Engineer: The target is a bacterial nucleotidyltransferase domain-containing protein.

Target sequence: MVARIVKHFNPEKVILFGSRARGDAGPDSDVDLLVVMRHEGNSREVRLAIRKLLADIPIAKDVFVTTPEEFAWRQRVVGTLEHPAAEEGKVLYARPGEGDPSGQRMGH

Starting minibinder: SNYFTIIIRKSMSEKEKRRLLRLLARAARKLGVNITAEELYEILKPYIEGEDDPDYVQLDAIPLPSKNGRPVALAILKRGNRITVTVGYILQ

Computed backbone of the complex, before any changes:
């Protein structure tokens, strides 16, 4: 899942959040992914493109898109998706060279 | 408290929507934001009147001017027919 997103969209980060990041997910819980990336046009079109890329995977999933600039400030706003992603999220991918060339915070 | 949340559903009457927005405006004023229920309705109008897409979550965050010197924001999260709106201080 993450490898396809990285290959096709070259995001800065992919963050797992929600119940699966907290470790309290049930069998019916969605996988909540926040994709941090720059994009042209509106984020709805990018979100739909990512959903289409992942459509053959039989896992309930929600994919959200934010820009690095939006992520930086919205994570401090209660009520956004960026806030729980920053507080309790698990970084599944971080682009090398964005402050850590080794990528040591890759999700496990 | 440092934030206040309401939930608006598209199926609610206009009277009930405006009642909830008056509560949100009162909460915003306690945070030092001078905003009316009518102004909040105009901000939320595209979400209230827009199409409900159960497969798409809409998110917005809007800084609000505050007299208290502490930054305030309005967070909007629309999922299906549910619009969750939070006014609160921006955390450090």

Analyst: Every structure and outcome here is computed by a prediction model, and no binding has been measured.

Engineer: What do Y56P, D60E and A61Q do to the binder?

Analyst: Predicted affinity decreases sharply. In the starting design, loop residue Tyr56 rests against the target's Arg44 and Arg47. On the second strand, Asp60 forms a salt bridge with target Arg74, while Ala61 touches it and Trp73. The variant has no reliable placement, so its contacts are unknown and the start remains the reference.

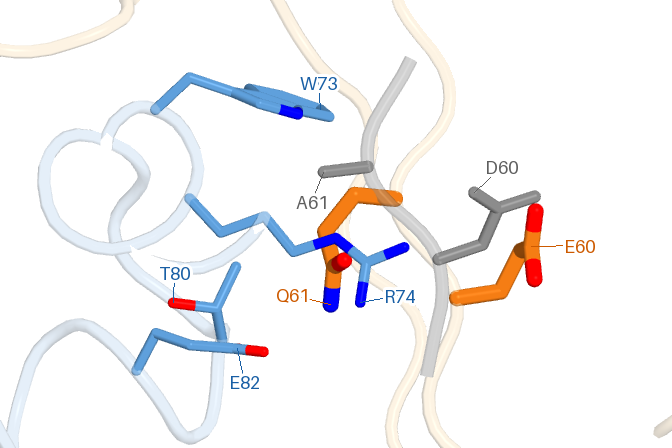
A61Q and D60E near target Trp73, Arg74, Thr80 and Glu82, with old side chains gray, new ones orange and target residues blue. These views use one predicted model apiece and draw its polar contacts as dashes; the discussion ignores those that don't recur across predictions.

Engineer: How about Y56L, D60L, A75F and Q92M?

Analyst: This step ranks far lower, with no dependable pose. Leucine cannot keep Asp60's salt bridge, and phenylalanine may crowd the spot where third-strand Ala75 meets target Gly79. The binder's terminal Gln92 only grazes target Arg76 to begin with.

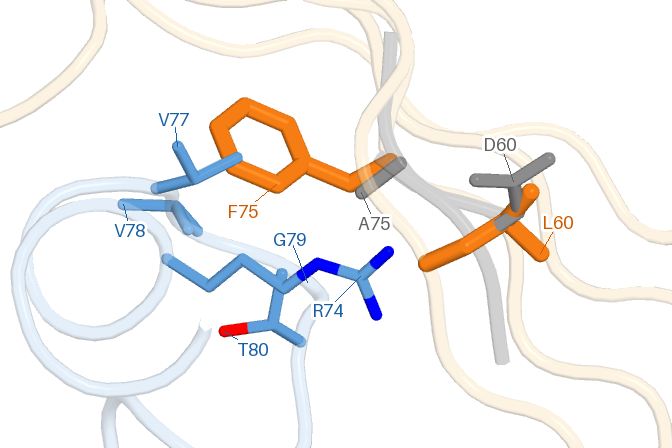
A75F and D60L overlaid on the earlier pose, near target Arg74, Val77, Val78 and Gly79.

Engineer: And L59P, D60S, A61L and R79H?

Analyst: They are predicted to weaken binding greatly, and the pose is uncertain. In the reference, second-strand Leu59 lies against target Thr80 and Leu81, and third-strand Arg79 pairs with target Asp62. Proline may distort the strand, while serine and a mostly neutral histidine would give up salt bridges.

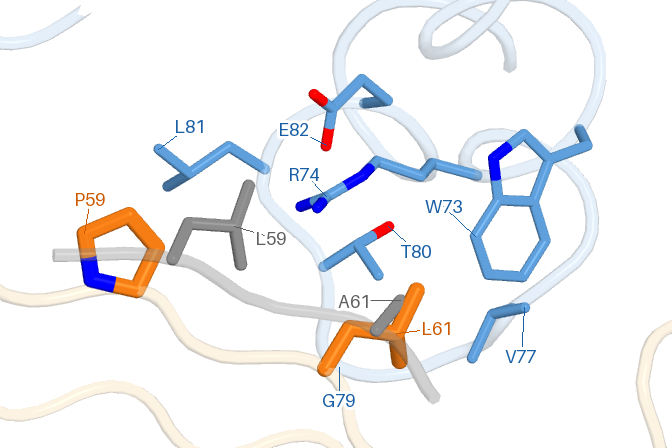
A61L and L59P near target Trp73, Arg74, Thr80 and Leu81.

Engineer: What follows from D55V, Y56F and A61Y?

Analyst: Predicted affinity falls steeply, without a trustworthy pose. The binder's Asp55, in a loop, hydrogen-bonds to target Arg47 through its backbone. Valine removes a negative charge near that arginine, and tyrosine may be too large for Ala61's place, though neither is tested alone.

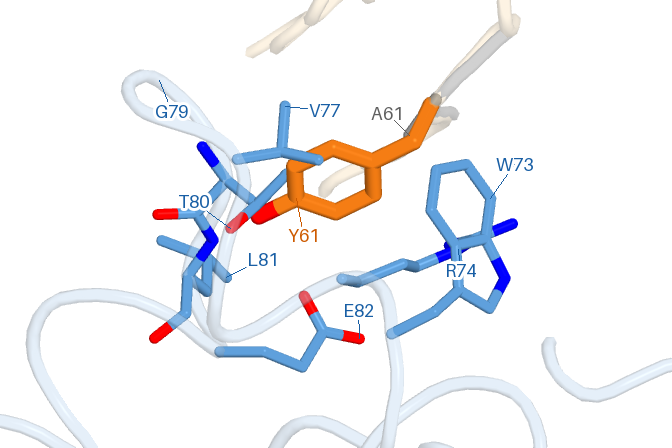
A61Y overlaid on the earlier pose, near target Trp73, Arg74 and Val77.

Engineer: What about Y56I, I62V, R79H and I90S?

Analyst: The design ranks much lower and cannot be placed with confidence. Second-strand Ile62 only brushes target Trp73, but Ile90, in the binder's tail, nestles against Trp73, Arg76 and Val77. Serine would offer that patch little nonpolar surface, and Arg79's charge is at stake again.

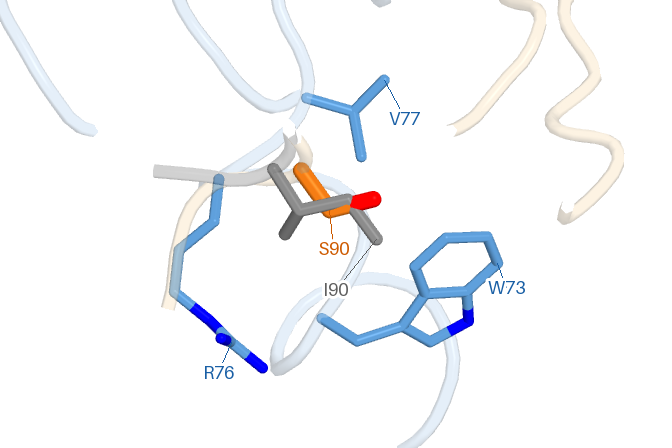
I90S overlaid on the earlier pose, near target Trp73, Arg76 and Val77.

Engineer: Suppose the mutations are L59D, P63R and L77T.

Analyst: Predicted affinity increases, making this the reference. Asp59 keeps leucine's contacts with target Thr80 and Leu81, adds a salt bridge and a backbone hydrogen bond to Arg74, and bonds to Leu81's backbone. It also sits close to the target's like-charged Glu82.

On the binder's second strand, Arg63 touches target Trp73 as proline did. On the third, Thr77 gives up leucine's contact with target Leu81 and just skims Gly79. Binder Leu91 loses a hydrogen bond to target Arg76. The new polar contacts plausibly outweigh these losses, but the mutations share the credit.

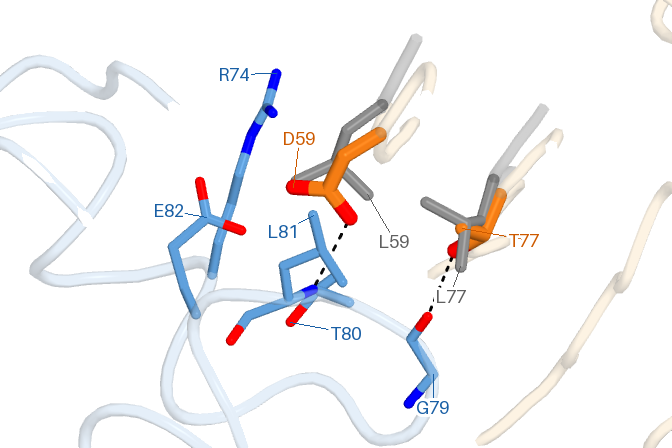
L59D and L77T near target Arg74, Gly79, Thr80, Leu81 and Glu82.

Engineer: What does D59N do alone?

Analyst: It is predicted to strengthen binding and is carried into the reference. Asn59 loses the salt bridge to target Arg74 and the contact with Thr80, but keeps the hydrogen bonds to Arg74 and Leu81 and gains one to Glu82. Binder Leu91 also recovers its bond to target Arg76. Unlike aspartate, an amide can donate a hydrogen bond, so repulsion from Glu82 likely becomes attraction.

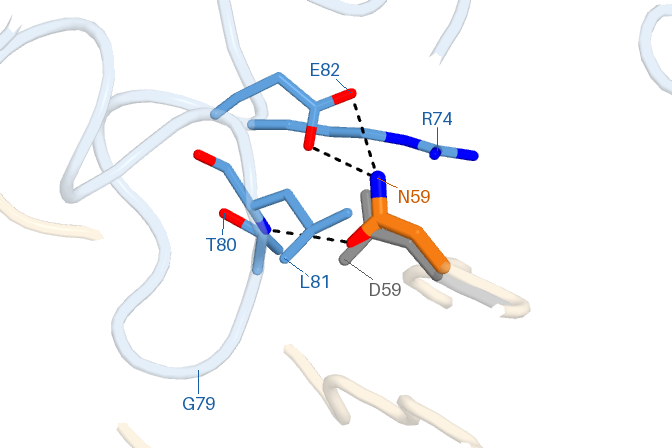
D59N near target Arg74, Thr80, Leu81 and Glu82.

Engineer: How do T36S, G50A, Q58P and A61V fare?

Analyst: They rank higher, and all join the reference. The first three lie in loops with no lasting target contact before or after. Val61 keeps alanine's contact with target Trp73 and trades Arg74 for Val77, a nonpolar partner that suits it.

The binder's Pro54 backbone now bonds to target Arg47, Val57 touches that arginine, and Asp55 gains a salt bridge with target Arg51. Meanwhile binder Tyr56, Arg63 and Ala73 lose target Arg44, Trp73 and Val77, respectively. Valine's fit or a stiffer loop from Pro58 could each contribute.

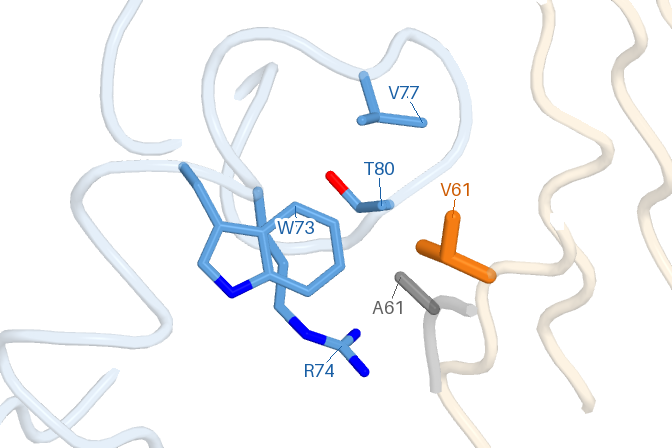
A61V near target Trp73, Arg74, Val77 and Thr80.

Engineer: And V57I, V61A, S66N and N81D?

Analyst: Predicted affinity decreases. In the binder's loops, Ile57 touches target Arg47 and Phe64 as valine did, and positions 66 and 81 still make no steady contact. Ala61 swaps target Val77 back for Arg74. Binder Arg63, Ala73 and Ile90 regain contacts, while Thr77, Arg79 and Thr86 lose target Leu81, Phe64 and Gly79, respectively. This fits a preference for valine at 61 without proving it.

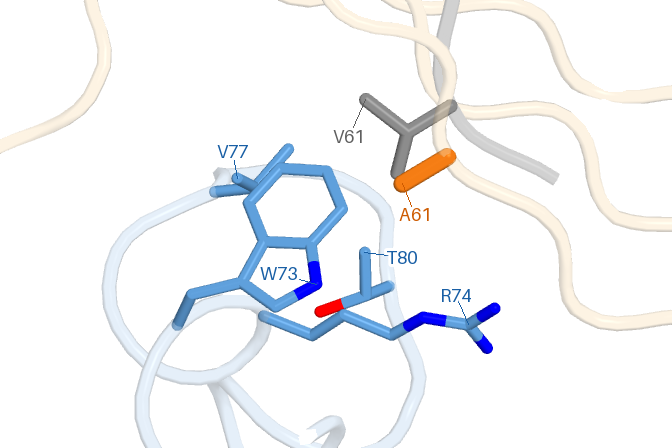
V61A near target Trp73, Arg74, Val77 and Thr80.

Engineer: What happens with D55I, N59T, R79M and I90R?

Analyst: The step ranks far below the reference, and no convincing pose emerges. In the reference, Asp55 pairs with target Arg47 and Arg51, and Arg79 with target Asp32 and Asp62; neutral replacements cannot. Threonine may fall short of Asn59's partners, and Arg90 would put positive charge near target Arg76.

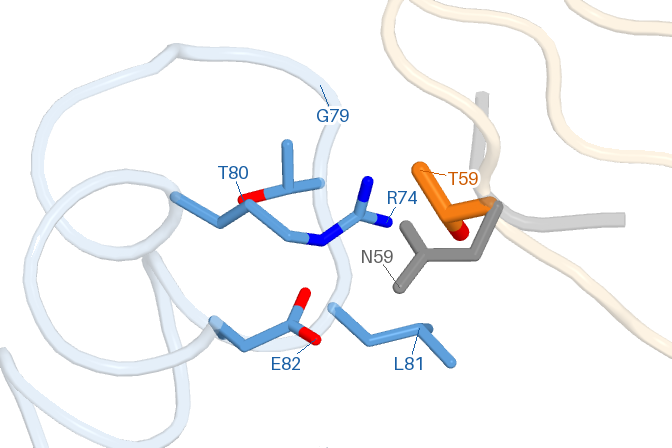
N59T near target Arg74, Leu81 and Glu82.

Engineer: What of D55Y, A75S, R79Y and L91W?

Analyst: They are predicted to weaken binding severely, leaving the placement unresolved. Both tyrosines remove charges used in salt bridges. Serine adds polarity against target Gly79, and tryptophan adds bulk where the tail's Leu91 meets target Arg76 and Val78. The individual effects cannot be separated.

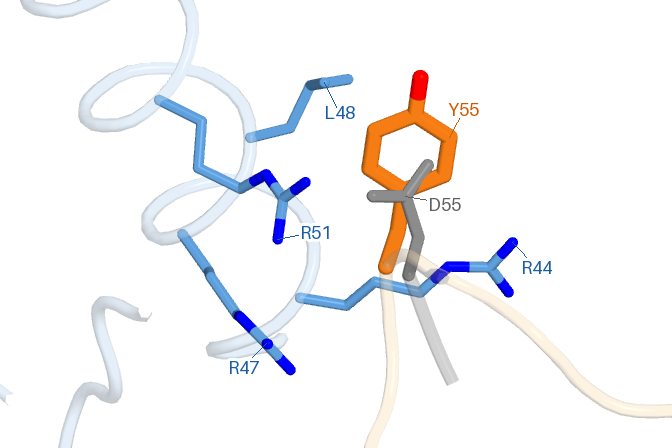
D55Y near target Arg44, Arg47, Leu48 and Arg51.

Engineer: How do Y3K, D53L, D55E and D60F compare?

Analyst: Predicted affinity decreases greatly. First-strand Lys3 still touches target Val78, and Phe60 grazes target Arg74 just as the reference's aspartate does. In the loop, however, Leu53 forfeits the salt bridge to target Arg44, and Glu55 holds none of aspartate's contacts with Arg47, Leu48 and Arg51. Charge alone seems insufficient at 55, although losing Asp53 may also unsettle the loop.

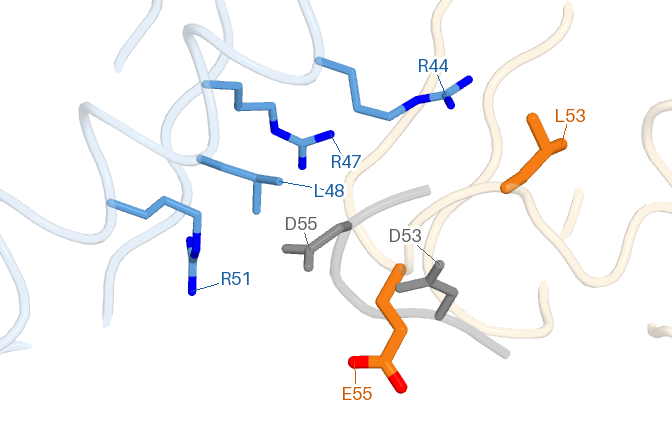
D55E and D53L near target Arg44, Arg47, Leu48 and Arg51.

Engineer: What about V57T by itself?

Analyst: It ranks about level, so the reference keeps valine. Threonine has a similar branched shape and retains the contacts with target Arg47 and Phe64, suggesting that this loop position tolerates a hydroxyl.

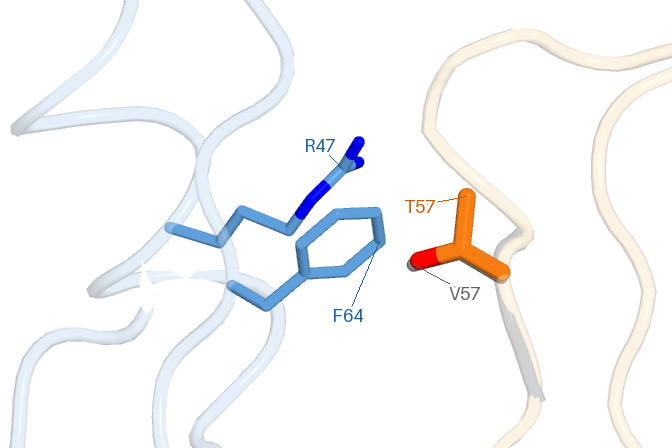
V57T near target Arg47 and Phe64.

Engineer: And D55S, V57I, I90V and L91G?

Analyst: Predicted affinity drops a long way. Ser55 keeps target Leu48 and hydrogen-bonds to Arg44, but the salt bridges to Arg47 and Arg51 disappear. Ile57 preserves valine's contacts. In the tail, Val90 keeps target Val77 but loses Arg76, while Gly91 retains only the backbone bond to Arg76. Lost charge and thinner packing probably both count.

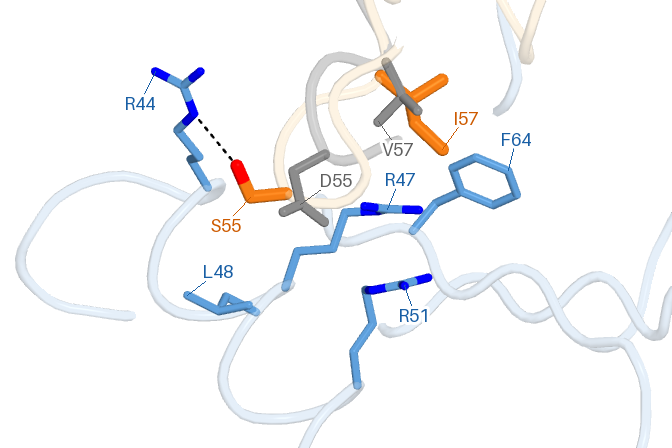
D55S and V57I near target Arg44, Arg47, Leu48, Arg51 and Phe64.

Engineer: What does T77W do?

Analyst: On its own, it ranks far lower. Tryptophan touches target Leu81, as threonine does in the reference, but neighboring binder Arg79 loses target Phe64. The large ring may crowd that arginine, though the contacts hardly explain so big a drop.

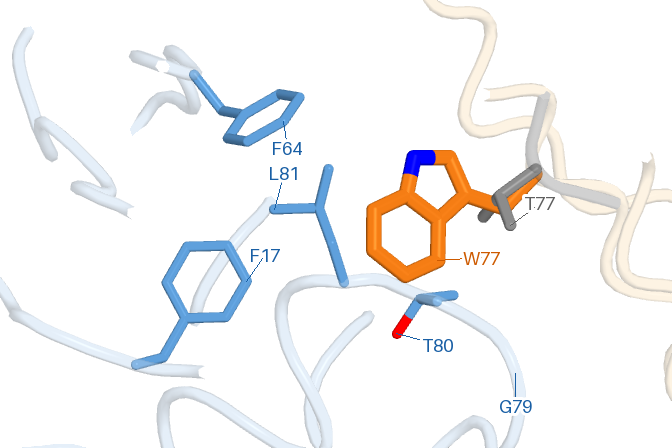
T77W near target Phe17, Phe64 and Leu81.

Engineer: How about V61I, R79E and L91N?

Analyst: They are predicted to weaken binding substantially. Ile61 adds contacts with target Arg74 and Thr80. Asn91 gains hydrogen bonds to target Arg76 but loses Val78, and binder Asn59 adds a bond to target Arg74. Yet Glu79 abandons arginine's contacts with target Asp32, Asp62 and Phe64, and faces Asp62 with a like charge. Binder Asp53, Thr86 and Ile90 also lose contacts. The charge reversal is a likely cause, though it is not isolated.

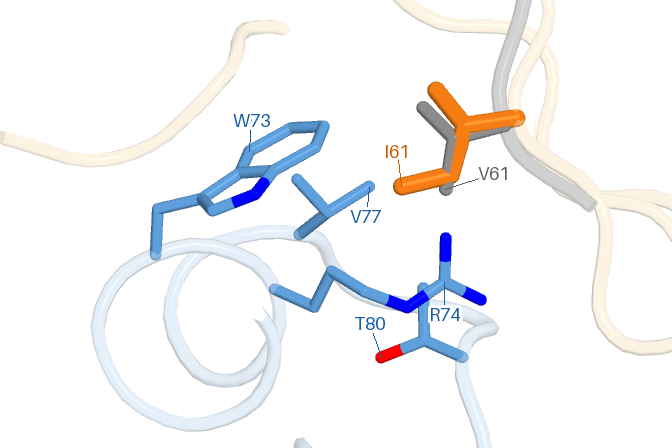
V61I near target Trp73, Arg74, Val77 and Thr80.

Engineer: Which design is best overall?

Analyst: The reference carrying T36S, G50A, Q58P, L59N, A61V, P63R and L77T ranks far above the start, with a confidently predicted interface.

Its sequence: SNYFTIIIRKSMSEKEKRRLLRLLARAARKLGVNISAEELYEILKPYIEAEDDPDYVPNDVIRLPSKNGRPVALAITKRGNRITVTVGYILQ

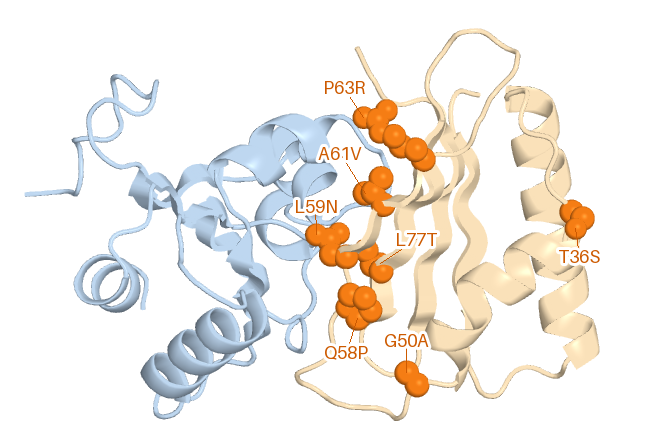
The final complex, with the target pale blue, the binder pale orange and side chains that differ from the start as orange spheres.

Engineer: What does this target want from a binder?

Analyst: The predictions favor complementary charges: binder Asp53 and Asp55 against target Arg44, Arg47 and Arg51, and binder Arg79 against target Asp32 and Asp62. At binder position 59, they prefer a neutral amide linking target Arg74, Leu81 and Glu82.

Around the target's stretch from Trp73 to Leu81, they favor compact side chains at binder Val61, Ala75, Thr77 and Thr86, with larger hydrophobic ones at Tyr3, Ile90 and Leu91. Binder position 57 accepts valine or threonine against target Phe64.

Single mutations argue against aspartate at 59 and tryptophan at 77. Grouped ones suggest, less firmly, avoiding lost or reversed charges in the salt bridges, bulky rings at 61 and 75, and smaller side chains at 90 and 91.